Minibinder mutations against stage III sporulation protein AH

The target, stage III sporulation protein AH from Eubacteriales (possibly a single domain of it): MFIRTNPKGEVYRDLIDLAFEICDTFILVVRNDISTTENVDYVLEKLNPSLKEVKKQFQWASIIVCSDISASVYYYHTDDNAKKILKESANSLHQWVQPNLPEDLSFIKNNELWLSNTAHEYESYILTDDSEEILKIWNIKGLDIQFS

The starting 66-residue minibinder: QDEFLNSPPYVAVSPAMKREIARLLDQGLSEDEFVRIARENYRKNRDQRRFAAALYWVAKRARAAQ

A model of the two together, with the target as the first chain:
Amino acid sequence: MFIRTNPKGEVYRDLIDLAFEICDTFILVVRNDISTTENVDYVLEKLNPSLKEVKKQFQWASIIVCSDISASVYYYHTDDNAKKILKESANSLHQWVQPNLPEDLSFIKNNELWLSNTAHEYESYILTDDSEEILKIWNIKGLDIQFS
Amino acid sequence: QDEFLNSPPYVAVSPAMKREIARLLDQGLSEDEFVRIARENYRKNRDQRRFAAALYWVAKRARAAQ
Repeated sequence: MFIRTNPKGEVYRDLIDLAFEICDTFILVVRNDISTTENVDYVLEKLNPSLKEVKKQFQWASIIVCSDISASVYYYHTDDNAKKILKESANSLHQWVQPNLPEDLSFIKNNELWLSNTAHEYESYILTDDSEEILKIWNIKGLDIQFS
Repeated sequence: QDEFLNSPPYVAVSPAMKREIARLLDQGLSEDEFVRIARENYRKNRDQRRFAAALYWVAKRARAAQ
């Protein structure tokens, strides 16, 4: 499913709620070749209680690194602390870009990508064949999705 | 010199491109075969250029791991 317009405001918050209900993990990425503001450090600090691990990687979600420089990929539990922080730190899905926020907020269910967010390219996909999940996604008012 | 070296440091690949890359990896292709496929696709459109860059860098990393 392709997300055609940037989910924002209540649409963003409702999408976060659903993703937290379905998924067990989300990621945020720090690209080592792009600058960051103090707000990135602040957000990562507030999320630290929900942190599972940090890995240096050459790919995540829908990104492949085309250099020898990896990125730092932060894996988090989809717990109530993290849900609050994600809703407070941004007002839209595509806002998750450096320098002001970590990159490409994406969601994982059972080690499989569920929501792929390439925020800096305005490209987001929900990757599910589960009919119950599809119905819940369709019921998010204002979510502009192409279902095929 | 391969034009793929001028790719952005980070390239977005669609879910369809990721599945195709995974399929090619499962075939056990050599780096040279990946590079050949990437060159064939480079000159087409934006998505094919992204696919070509991704294939080149996957192949380069696979070779470095030997």

The site centred on the target's I63–V65 strand. Binder residues P9 to V13 ran alongside it, with P9, V11 and V13 making backbone hydrogen bonds to target C66, I64 and S62. The binder's third helix laid A54 and V58 against target I64 and offered R46 and R50 to an acidic patch, E121 and E123.

All structures and outcomes here were computed, and none was confirmed by experiment. Each variant mutated the baseline, the best binder so far, and was compared with it.

1. V11A/V58L was predicted to weaken binding greatly. Binder V11 had rested on target C66, and V58 on target I64. The variant could not be placed reliably, so the cause remained unclear, and the starting design stayed as the baseline.

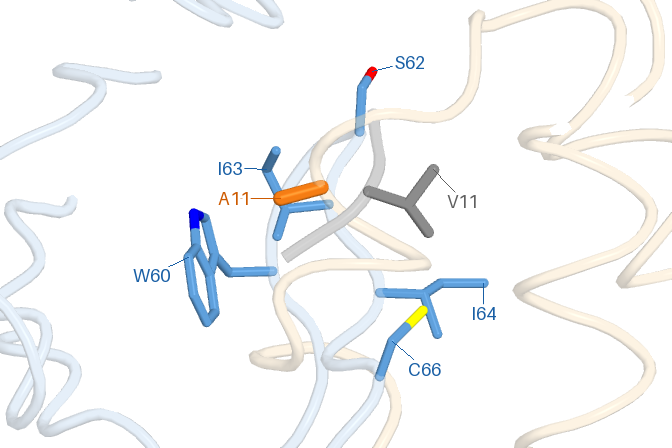
V11A overlaid on the earlier design's pose near target I64 and C66, with the old side chain gray, the new one orange and target residues blue. In every panel, a dashed line is a polar contact in that particular model; only those that persist from model to model count as bonds in the text.

2. S7G/A12P/D47N was predicted to strengthen binding and became the baseline. Binder A12 had packed against target T118; proline reached I63 too, and its ring may have steadied the strand. Binder W57 also gained contact with target D68. Neither G7 nor N47 held a contact, but the proline's share was not isolated.

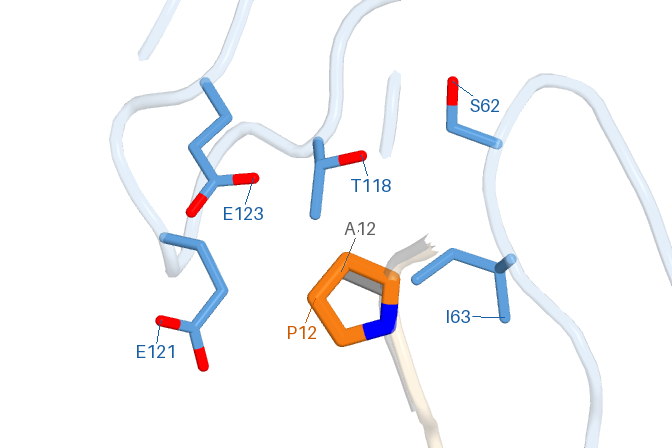
A12P with target I63 and T118.

3. S14D/L25V also strengthened predicted binding, and both mutations were carried forward. Neither binder position engaged the target consistently before or after, so the contacts did not explain the gain.

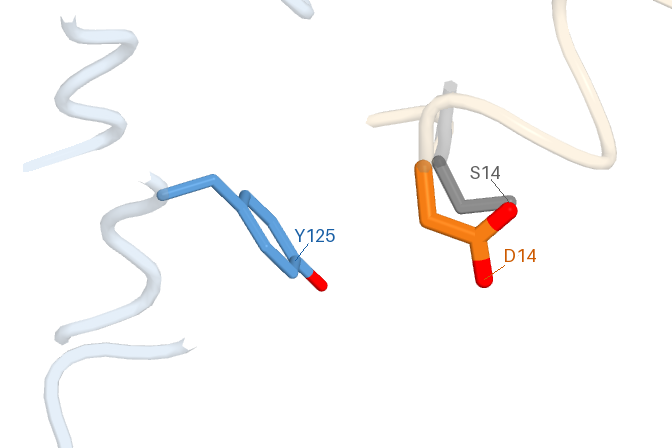
S14D with target Y125.

4. With V11E/V58I, predicted binding weakened. Binder E11 kept the backbone bond to target I64 and the packing on C66, while I58 still met I64. A carboxylate may have suited this rather nonpolar spot poorly, or isoleucine may have crowded it.

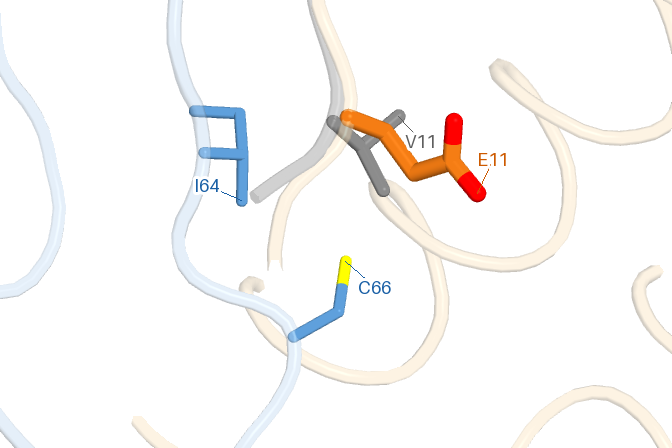
V11E with target I64 and C66.

5. Y10W/R50K was predicted to weaken binding sharply. Binder W10 still lay against target R31, I63 and V65, but lost tyrosine's hydrogen bond to D33 and its packing on D33 and W60. Lysine kept none of R50's salt bridges to target E121 and E123, perhaps for want of arginine's reach and broad charged tip. Binder R46 also let go of target E123, and P12 of target T118.

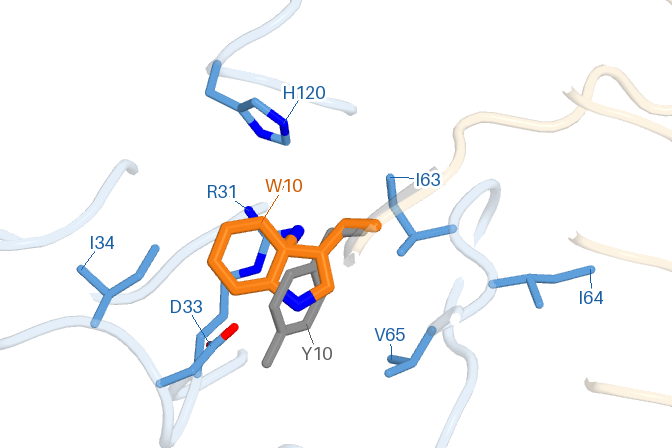
Y10W with target R31, D33, I63 and V65.

6. V11A/V58L, now on the newer baseline, was predicted to weaken binding. Binder A11 kept its backbone bond to target I64 but no longer reached C66, as befits a smaller side chain. L58 still packed on I64, while binder Y10 lost its hold on target D33 and W60.

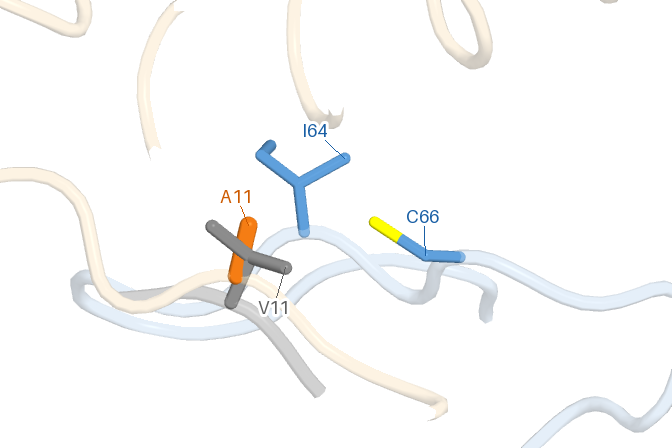
V11A with target I64 and C66.

7. I21L/D32E lowered predicted binding. Neither binder position, old or new, had a lasting contact with the target, so any effect was presumably indirect, perhaps through the binder's own helices.

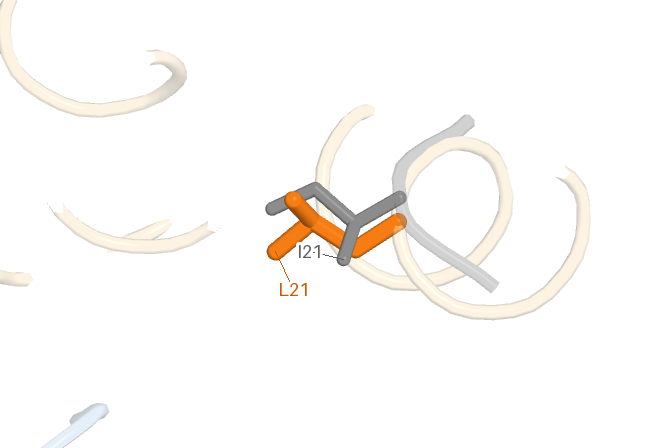
I21L, with no target residue near enough to draw.

8. For P9A/P12I, the prediction was weaker binding. Binder A9 preserved the backbone bond to target C66. I12 kept target T118 but exchanged I63 for E121 and E123, putting a hydrocarbon beside charges, and binder Y10 traded target D33 and W60 for H120. Removing the prolines may also have loosened this segment.

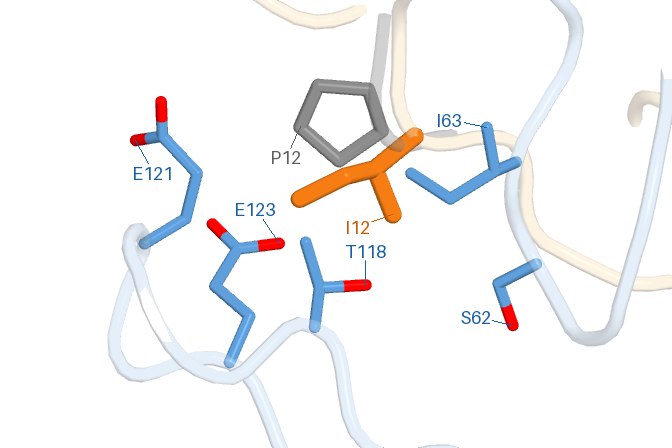
P12I with target I63, T118, E121 and E123.

9. E3A/E20R/V58L was predicted to weaken binding. Binder positions 3 and 20 stayed clear of the target, and L58 leaned on target I64 as valine had. The contacts offered no explanation.

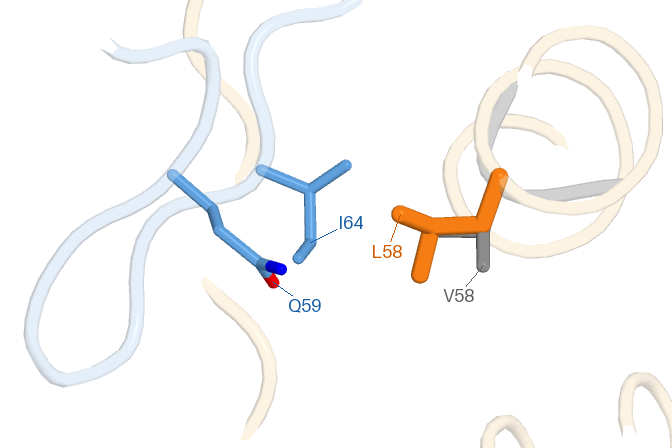
V58L with target Q59 and I64.

10. V11A/K44S/V58L left predicted binding essentially unchanged, and the baseline stood. Binder A11 again lost target C66, L58 kept I64, and binder P12 picked up target E121. The comparison with variant 6 suggested that K44S offset the other mutations, although position 44 made no stable contact.

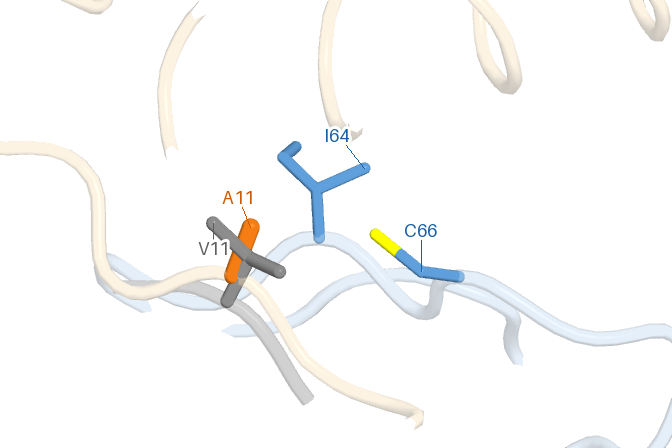
V11A with target I64 and C66.

11. Y10R/P15R was predicted to strengthen binding, giving a new baseline. Binder R10 gave up target D33, W60 and V65, stayed against R31 and I63, and gained a salt bridge to E103 and a hydrogen bond to H120. These plausibly outweighed the nearby positive charge of R31. Position 15 only grazed target L127 either way, though its contribution could not be separated. Binder K18 settled against target S62, while V13 came off I64.

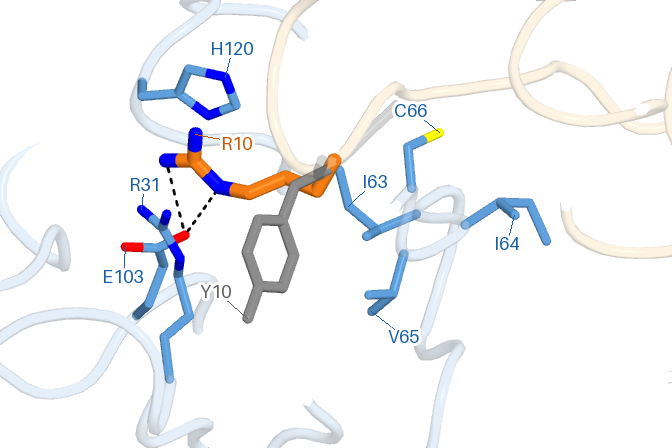
Y10R with target R31, I63, E103 and H120.

12. R15H/R46F/R61K weakened predicted binding severely, leaving no dependable model of the complex. In the baseline, binder R46 paired with target E123, which phenylalanine could not do. Binder R61 packed on target F58 and hydrogen-bonded to the backbone of V65 and S67, an arrangement lysine might struggle to reproduce.

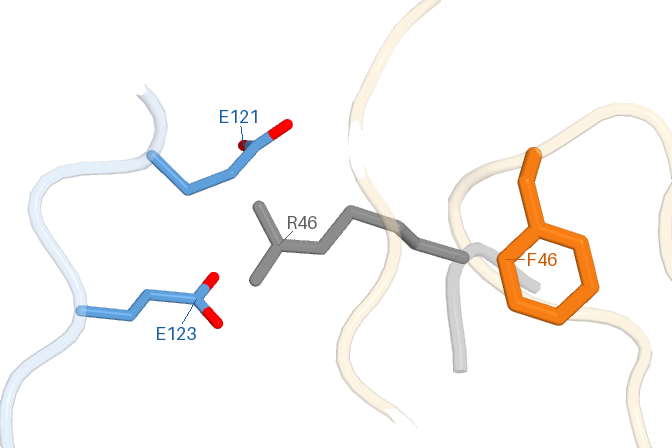
R46F overlaid on the earlier design's pose, with target E121 and E123.

13. E3P/R10Y was predicted to weaken binding. The restored binder tyrosine hydrogen-bonded to target R31, E103 and H120, but could not replace arginine's salt bridge to E103. That seemed the likelier cause, since binder position 3 remained out of contact.

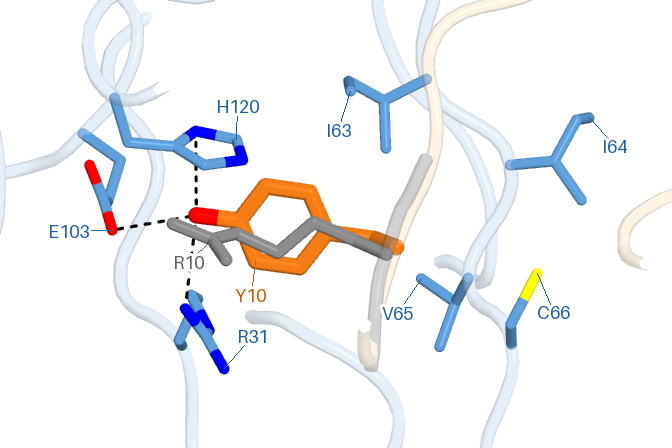
R10Y with target R31, E103 and H120.

14. G7P/R15P brought a large drop in predicted binding, despite new packing of binder P7 on target C66 and P15 on L127. Binder V13 regained target I64, and K18 traded target S62 for Q59. Meanwhile binder W57 lost its bond to the target's C66 backbone, and binder K60 its salt bridge to target D68. The added contacts may have come at the cost of seating the third helix.

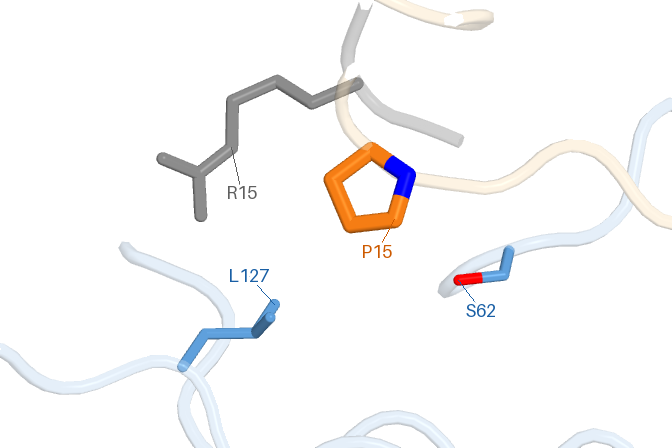
R15P with target S62 and L127.

15. V13Q/K60V/R61M was predicted to weaken binding greatly, and its placement was uncertain. Valine and methionine could supply neither binder K60's salt bridge to target D68 nor R61's bonds to the target backbone. Binder V13 had bonded to target S62 through its main chain, which glutamine could in principle still do.

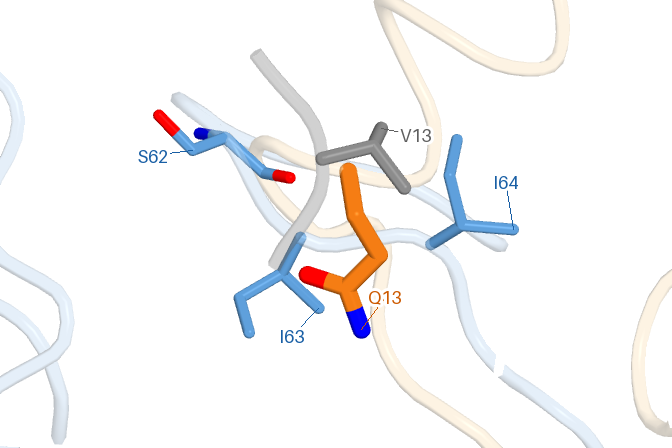
V13Q overlaid on the earlier design's pose, with target S62, I63 and I64.

16. With P12A/K18M, predicted binding fell steeply. Binder A12 merely brushed target I63 and T118, where proline had packed. M18 lay against target Q59 and I64 but, lacking an amino group, lost lysine's bond to the A61 backbone. Binder V13 regained target I64, while W57 lost its bond to target C66.

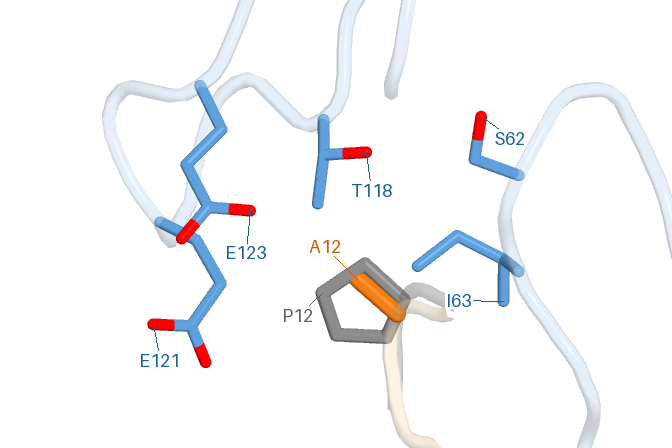
P12A with target S62, I63 and T118.

17. R10Y/K60Y was predicted to weaken binding. Binder Y10 returned to its original contacts, including the hydrogen bond to target D33, leaving E103 and H120. Binder Y60 hardly reached target D68, lysine's former partner. Either lost salt bridge could have mattered.

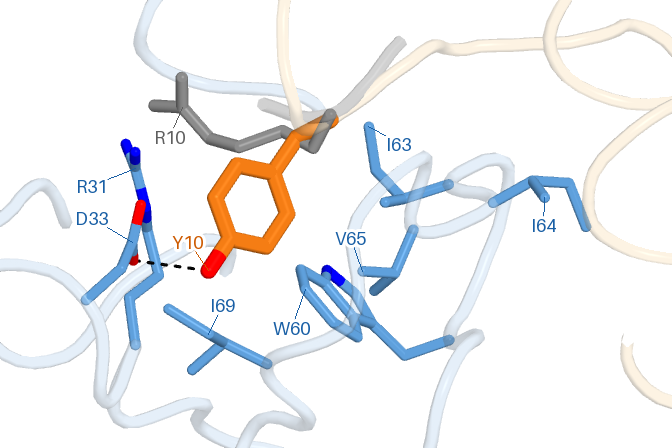
R10Y with target R31, D33, W60 and I63.

18. R50M/A53S cut predicted binding heavily and gave no trustworthy pose. Methionine removed the charge that binder R50 had presented to target E121 and E123, whereas binder A53 had only skimmed target C66. Together with variant 5, this suggested a need for arginine at position 50, though it was never mutated alone.

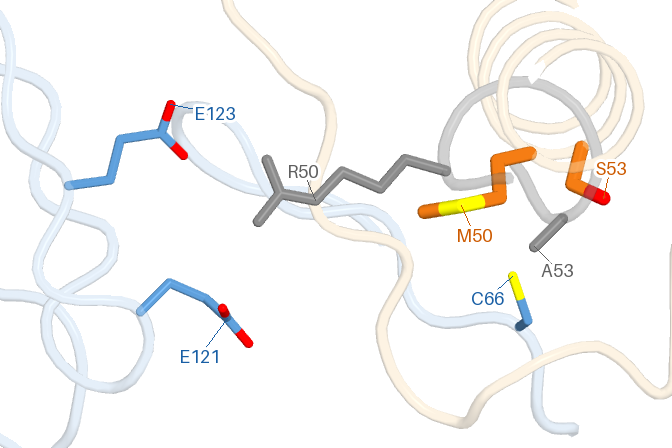
R50M and A53S with target C66, E121 and E123.

19. R10Y/R15P/K18Q was predicted to weaken binding substantially. Binder Y10 packed on target R31, W60, I63, V65 and A71 without arginine's polar links. P15 met target L127 and V13 regained I64, while Q18 kept the bond to target A61 and traded S62 for Q59. As in variant 14, which also restored P15, binder K60 parted from target D68.

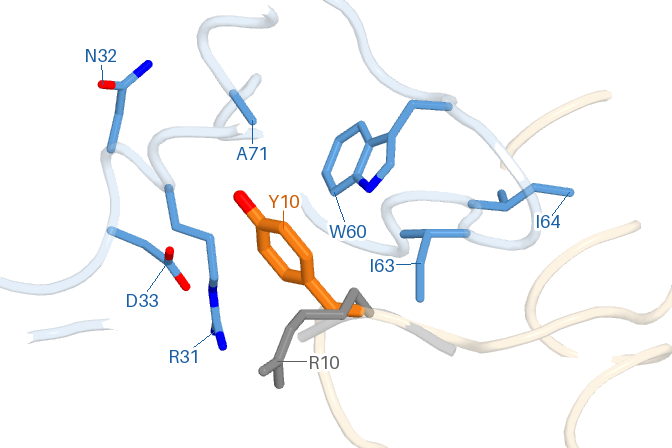
R10Y with target R31, W60, I63 and A71.

The best design was variant 11, carrying S7G/Y10R/A12P/S14D/P15R/L25V/D47N. It had a confidently modelled interface and far stronger predicted binding than the start.

Its sequence: QDEFLNGPPRVPVDRAMKREIARLVDQGLSEDEFVRIARENYRKNRNQRRFAAALYWVAKRARAAQ

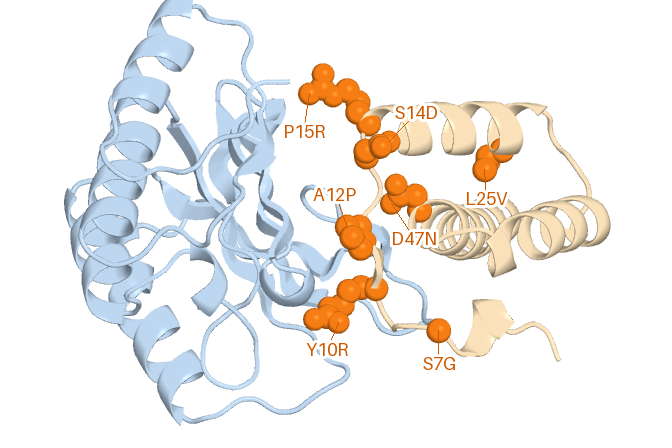
The final complex, with the target pale blue, the binder pale orange and side chains that differ from the start as orange spheres.

The predictions favored a binder that paired its backbone with target S62, I64 and C66 through positions 13, 11 and 9. Compact nonpolar side chains suited the centre: binder V11 on target C66, P12 on I63 and T118, and A54 and V58 on I64, with W57 covering target C66 to D68.

Around that core, they favored long, basic side chains: binder R10 for target E103 and H120, R46 and R50 for the E121/E123 patch, K60 for D68, and K18 and R61 for the target's backbone. Because mutations always came in groups, these individual preferences remained inferences. The changes to avoid appeared to be stripping those charges, replacing arginine with lysine at 50 or 61, removing P12, and restoring proline at 15. Extra nonpolar contact did not make up for lost polar links in the predicted binding.